Biochemist: The target is a Rieske (2Fe-2S) protein, with this sequence: MGQWIEACGTDEISEGAMRSITLEGKEILLARASDRFYAAENRCPHMGARLSEGALAGTVVTCPRHGSRFALTDGKVIEWAKLPPIISKVSKMIRRPRGLLTFPVKVENGRISVEI

The starting design is a 63-residue minibinder: NDEDDFSPMQLEFYRKVLRAGKKLYEEDPEFESRENAILAILDKVLGLKLKEMIEYIEKNYLQ

Computed backbone of the complex, before any changes:
Amino acid sequence: MGQWIEACGTDEISEGAMRSITLEGKEILLARASDRFYAAENRCPHMGARLSEGALAGTVVTCPRHGSRFALTDGKVIEWAKLPPIISKVSKMIRRPRGLLTFPVKVENGRISVEI
Amino acid sequence: NDEDDFSPMQLEFYRKVLRAGKKLYEEDPEFESRENAILAILDKVLGLKLKEMIEYIEKNYLQ
Repeated sequence: MGQWIEACGTDEISEGAMRSITLEGKEILLARASDRFYAAENRCPHMGARLSEGALAGTVVTCPRHGSRFALTDGKVIEWAKLPPIISKVSKMIRRPRGLLTFPVKVENGRISVEI
Repeated sequence: NDEDDFSPMQLEFYRKVLRAGKKLYEEDPEFESRENAILAILDKVLGLKLKEMIEYIEKNYLQ
């Protein structure tokens, strides 16, 4: 069972924008799309790049390093960027390919909280 | 299993990246996990030839 932790105010994130915030020592991506808020791990499951430095289009985040794409709604992989063979093999032994870890979000009195 | 398919140089690379990642994770609080540290090292050596990857890792993380 996780706990709800207050992240920031809704006015701190513009529509179509995202930012990184640290909650309980975890780097969290917080995004606003279609007047809804989404939370996910900020480190790309592909190669660990900061997703907050990438691009957001609708609810789809694009990793800035190699262009892997993930849906913020459920963390599903839309596109997994290809890597050189030796790097690809080793990285898969370190962490098996997976979608983006997402977290529940709620808004109360103009404040955004994330369940971690 | 997949380790069994490595050439000797690939095995050296693999073992060195694991050792470098452990050390980086222990020394840098930026990393939330050893896995993240290892992946960051792999990203640093993208585009190098295998021998150069090993040399880079040795020089920058293991010395």

Structural biologist: All structures and binding outcomes here are predictions, untested by experiment.

Biochemist: How does the binder fare with D2E, R15Y and N36D?

Structural biologist: Computed binding is essentially unchanged, so the starting design remains the baseline. In the binder's opening loop, E2 still rests against target M93 but loses the backbone hydrogen bond to K89. On helix 2, D36 turns a hydrogen bond with target R95 into a salt bridge and also touches target R43. Position 15 makes no lasting contact either way. The gains and losses may cancel.

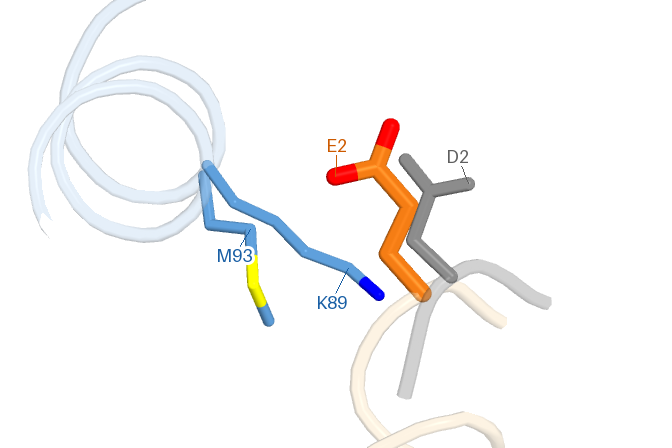
The D2E swap near target K89 and M93, with the old side chain gray, the new one orange and target residues blue. The close-ups each come from a single predicted structure, whose polar contacts are dashed; the text goes by what most predictions agree on, which may be fewer bonds.

Biochemist: What about L39A and L42I, both on helix 2?

Structural biologist: Computed binding goes down sharply. Binder L39 lies against target M47, S91 and R95, and L42 against I87, V90 and S91. The variant has no reliable placement, so its contacts are unknown. Alanine removes much of a nonpolar side chain, and isoleucine branches closer to the backbone; either could spoil the fit.

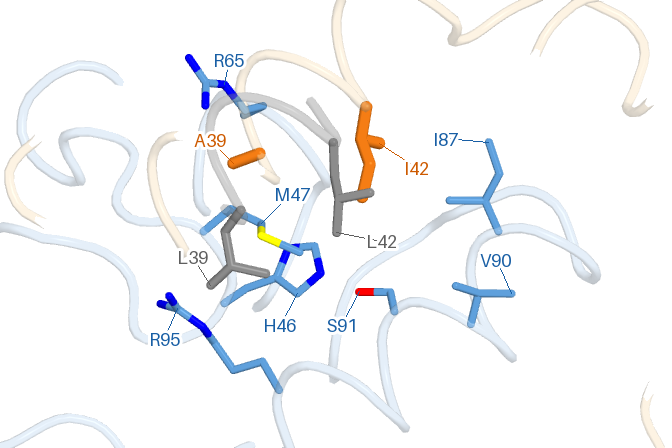
L39A and L42I beside target M47, I87, V90, S91 and R95.

Biochemist: And E35F with I38W, on the same helix?

Structural biologist: That variant comes out far behind in the prediction. Both original side chains lean on target I94, and with the aromatic pair no dependable binding mode emerges. Although I94 is hydrophobic, there may be too little room around it for these rings.

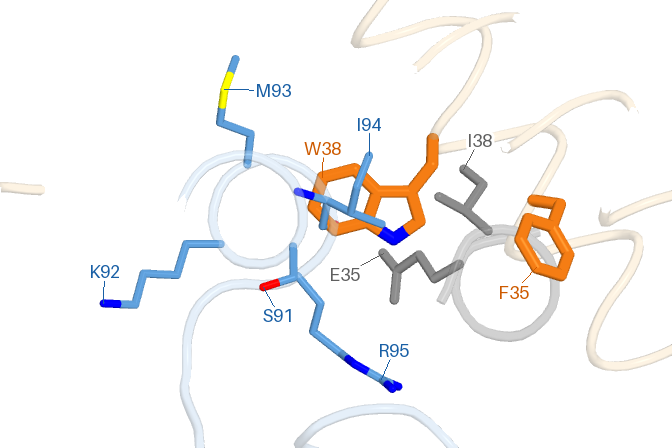
E35F and I38W, with the variant laid onto the earlier design's pose, near target S91 through R95.

Biochemist: What happens with D2N, F13L and L39D?

Structural biologist: They are predicted to diminish binding greatly, leaving the binder's position uncertain. In the baseline, D2 meets target K89 and M93, while F13 on helix 1 covers target I86 and V90. Leucine offers less surface there, and aspartate at 39 puts a charge beside target M47. Burying charge is costly, but no swap is isolated here.

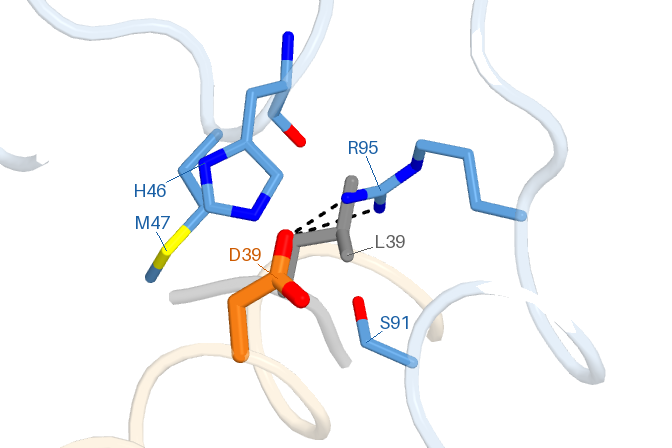
L39D with target H46, M47, S91 and R95.

Biochemist: How do Y14L, N36Y and L46D turn out?

Structural biologist: Computed binding falls steeply, with no trustworthy arrangement of the complex. Originally, binder Y14 touches target V90 and M93, N36 hydrogen-bonds to R95, and L46 nestles among H66, L83, P84 and I87. A short, charged aspartate plausibly suits that largely nonpolar site poorly, though the other swaps may matter as much.

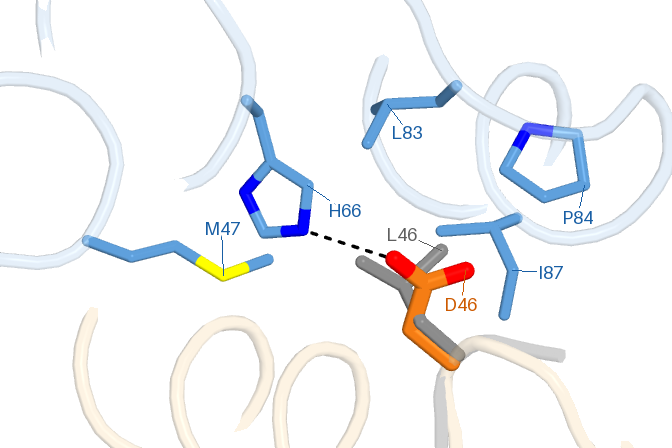
L46D among target M47, H66, L83, P84 and I87.

Biochemist: What do D2E and D4E do in the opening loop?

Structural biologist: Predicted binding holds level, and neither is kept. Binder E2 retains the backbone hydrogen bond to target K89 but slips off M93, while position 4 has no consistent partner before or after. Lengthening these acidic side chains preserves their charge and seems to matter little here.

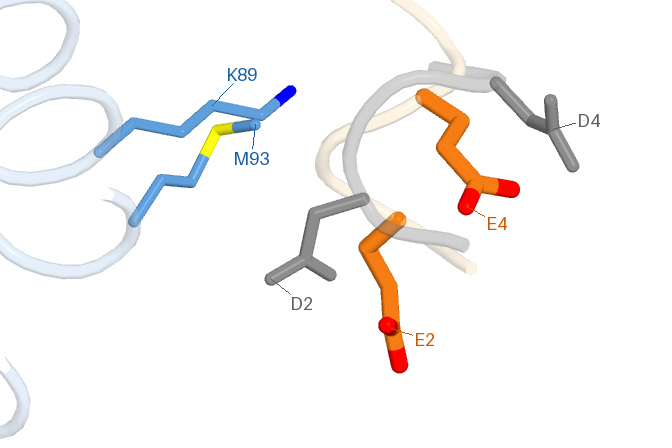
D2E and D4E near target K89 and M93.

Biochemist: What about Y14R and V17T on helix 1?

Structural biologist: Computed binding goes down. Binder R14 still reaches target V90 and M93, and position 17 only grazes V90 either way. However, binder D2 and F6 both lose contact with M93. Arginine's flexible, charged side chain may support this nonpolar cluster less well than tyrosine's ring.

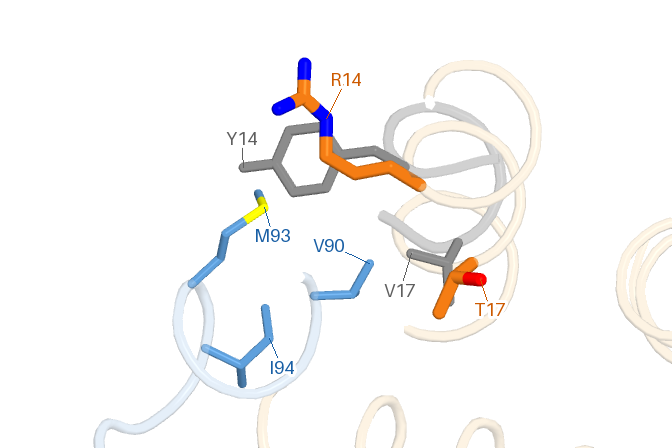
Y14R and V17T beside target V90, M93 and I94.

Biochemist: And M9E on helix 1 with L46K on helix 2?

Structural biologist: The pair is predicted to boost binding and becomes the baseline. Binder K46 keeps leucine's contacts with target P84 and I87 but gives up H66 and L83. Lysine can lay its carbon chain along a nonpolar surface while its charged tip stays in water. Position 9 has no regular contact before or after. Elsewhere, binder F13 gains target I87, E30 loses its salt bridge to target R50, and E32 loses both a hydrogen bond and a like-charge encounter with target E27. The contacts don't reveal which swap helps.

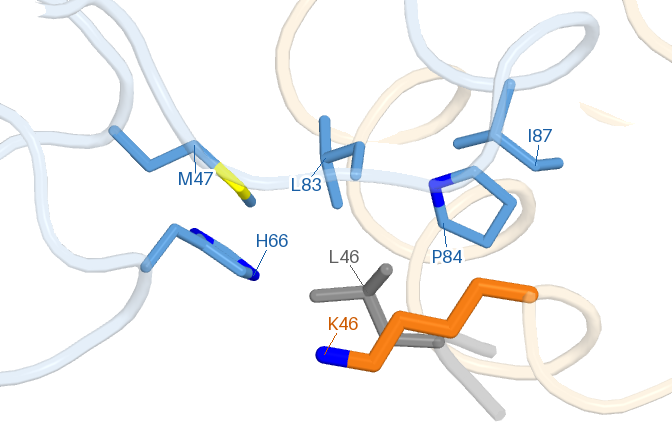
L46K among target M47, H66, L83, P84 and I87.

Biochemist: From that baseline, how do F13L and I38L fare?

Structural biologist: They come out behind in the prediction. Binder L38 still meets target I94, but L13 merely brushes I86, I87 and V90, where phenylalanine sits snugly. Binder M53 also loses target I86. The missing ring is the likelier cause, since leucine seems too small to span this patch.

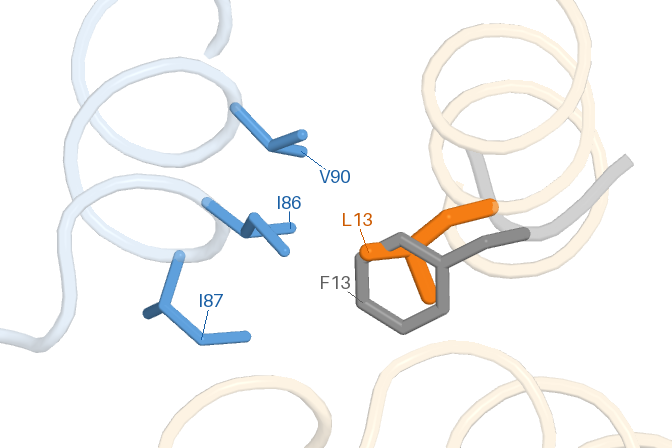
F13L facing target I86, I87 and V90.

Biochemist: What about D2E, E3T and N36D?

Structural biologist: Computed binding goes up, and all three join the baseline. Binder E2 keeps the backbone hydrogen bond to target K89 and the contact with M93, and adds a salt bridge to R96. D36 forms a salt bridge with target R95 in place of asparagine's hydrogen bond, while position 3 still only skims M93. Pairing acids with these arginines plausibly helps. Yet D2E and N36D give no predicted gain alongside R15Y in the starting design, so T3 or the surrounding sequence may matter.

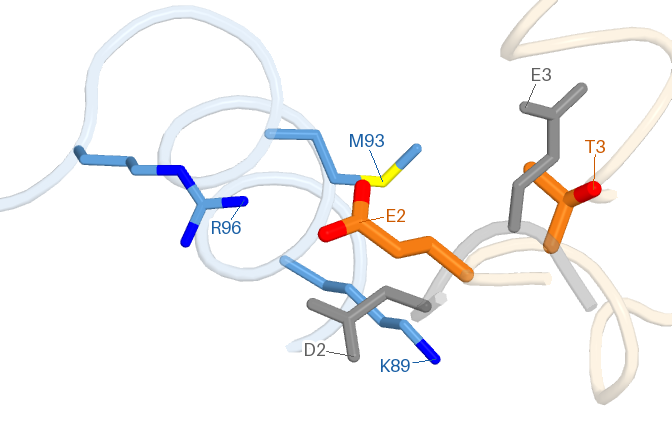
D2E and E3T near target K89, M93 and R96.

Biochemist: How does that design respond to F13Q and L39E?

Structural biologist: Predicted binding drops a long way, and the variant cannot be placed with confidence. Binder F13 covers target I86, I87 and V90, and L39 now touches M47, S91, I94 and R95. Both swaps put polar groups into the hydrophobic center, where shedding water probably costs more than any attraction to R95 repays.

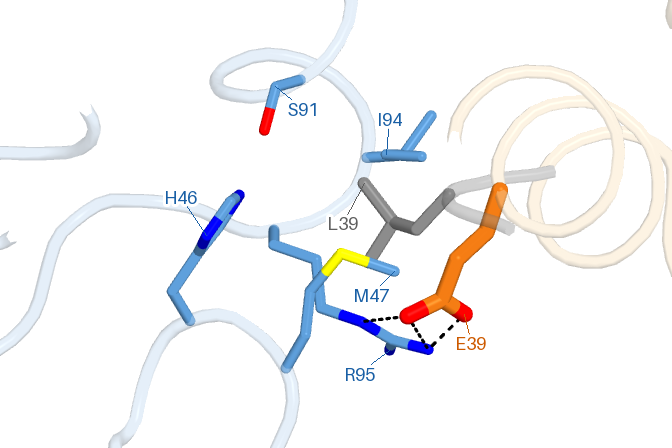
L39E with target H46, M47, S91, I94 and R95.

Biochemist: And Y14L with D36E?

Structural biologist: These are predicted to diminish binding. Binder L14 keeps tyrosine's partners, target V90 and M93, but E36 loses the salt bridge and hardly reaches R95. The charge is the same, so the longer side chain may position it poorly. Losing the ring at 14 could also contribute.

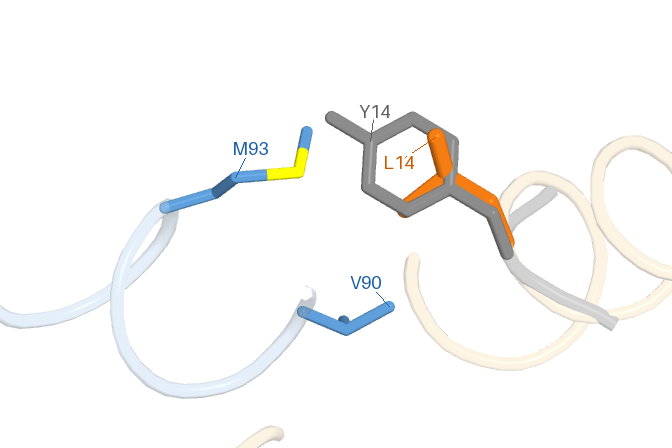
Y14L beside target V90 and M93.

Biochemist: What comes of D5R, F13E and E35P?

Structural biologist: The variant lands far behind in the prediction, without a credible docking geometry. Each swap has a possible cost. Binder D5 forms a salt bridge with target K89, which arginine would tend to repel. E13 brings charge to the target's I86, I87 and V90. Proline at 35 replaces a side chain resting on target I94 and may distort helix 2.

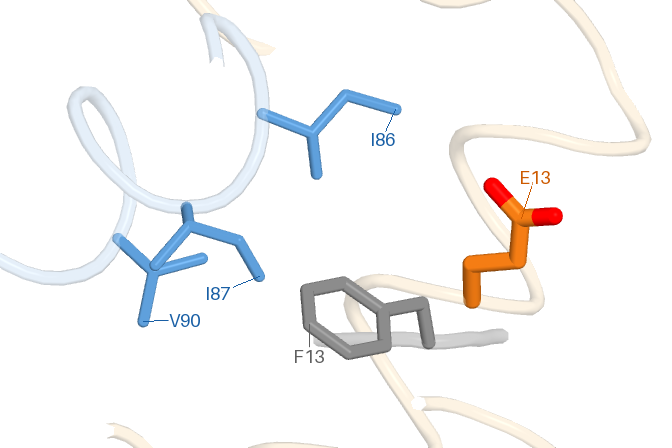
F13E facing target I86, I87 and V90.

Biochemist: What about the loop swaps E2L, F6V and S33H?

Structural biologist: Computed binding goes down heavily, and the new contacts cannot be read reliably. Leucine cannot make binder E2's salt bridge with target R96, and valine probably cannot match F6's reach across target I86, K89 and V90. Binder S33 has only a glancing contact with target R95, making it a less obvious suspect.

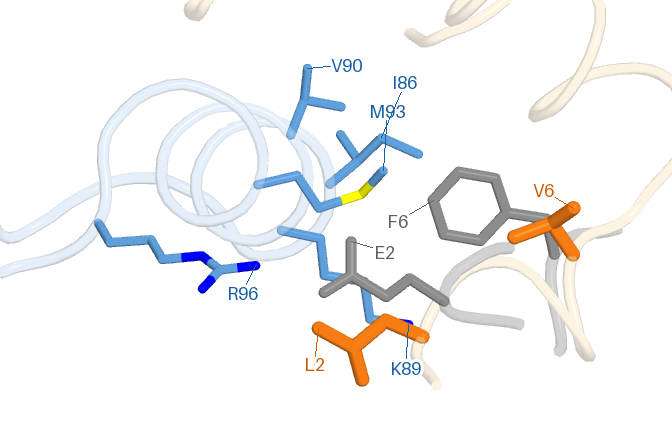
E2L and F6V near target I86, K89, V90, M93 and R96.

Biochemist: How do Y14R and L42M do together?

Structural biologist: They are predicted to diminish binding markedly. Both keep their target neighbors: V90 and M93 for position 14, and I87, V90 and S91 for 42. The losses appear elsewhere, as binder D5 parts from target K89, L39 from I94, and K46 from I87. The longer side chains may shift the fit, though the contacts only partly explain so large a fall.

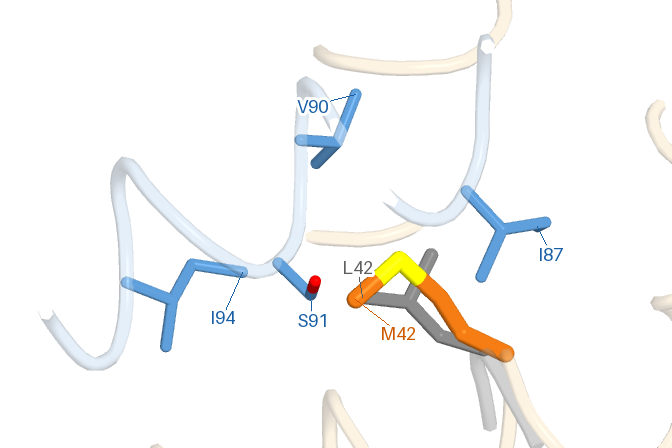
L42M beside target I87, V90, S91 and I94.

Biochemist: And L42N with K46H?

Structural biologist: That pair comes out far behind in the prediction, with no settled orientation on the target. Asparagine puts a polar amide where binder L42 meets target I87 and V90. Histidine may be unable to copy K46, which in this baseline lies along target I87 and hydrogen-bonds to H66. Either could be responsible.

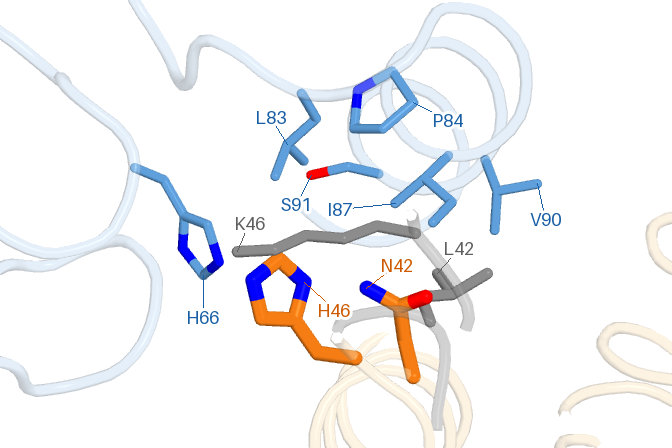
L42N and K46H near target H66, P84, I87, V90 and S91.

Biochemist: Which design is best overall?

Structural biologist: The one carrying D2E, E3T, M9E, N36D and L46K. It comes out far ahead of the start in the prediction, with a confidently modelled interface. Its sequence is: NETDDFSPEQLEFYRKVLRAGKKLYEEDPEFESREDAILAILDKVKGLKLKEMIEYIEKNYLQ

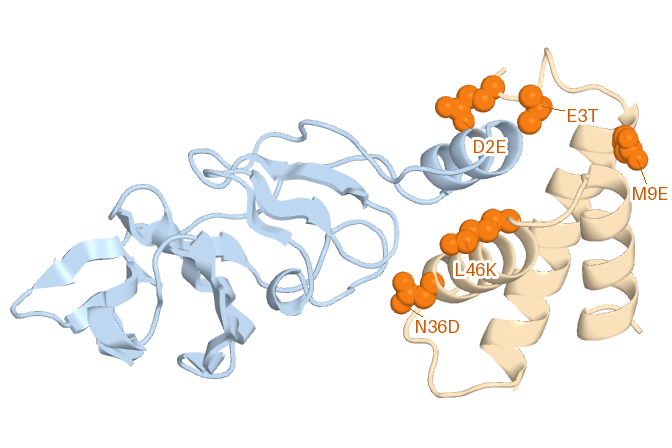
The final complex, with the target pale blue, the binder pale orange and side chains that differ from the start as orange spheres.

Biochemist: What does this target want from a binder?

Structural biologist: The predictions favor a hydrophobic face against the target's helical I86, I87, V90, M93 and I94. On the binder, that means aromatic rings at 6, 13 and 14 and leucines at 39 and 42, supported by I38 and M53.

Around that center, they favor acids facing the target's basic residues: binder E2 with R96, D5 with K89, D36 with R95, and D43, which is never varied, with R65. At binder position 46, the favored design has lysine, offering both a nonpolar stem and a polar tip.

They disfavor variants that shrink the central side chains or make them polar, replace Y14 with leucine or arginine, put large rings at 35 and 38, or place aspartate at 46. Because every variant combines swaps, these preferences at single positions remain inferences.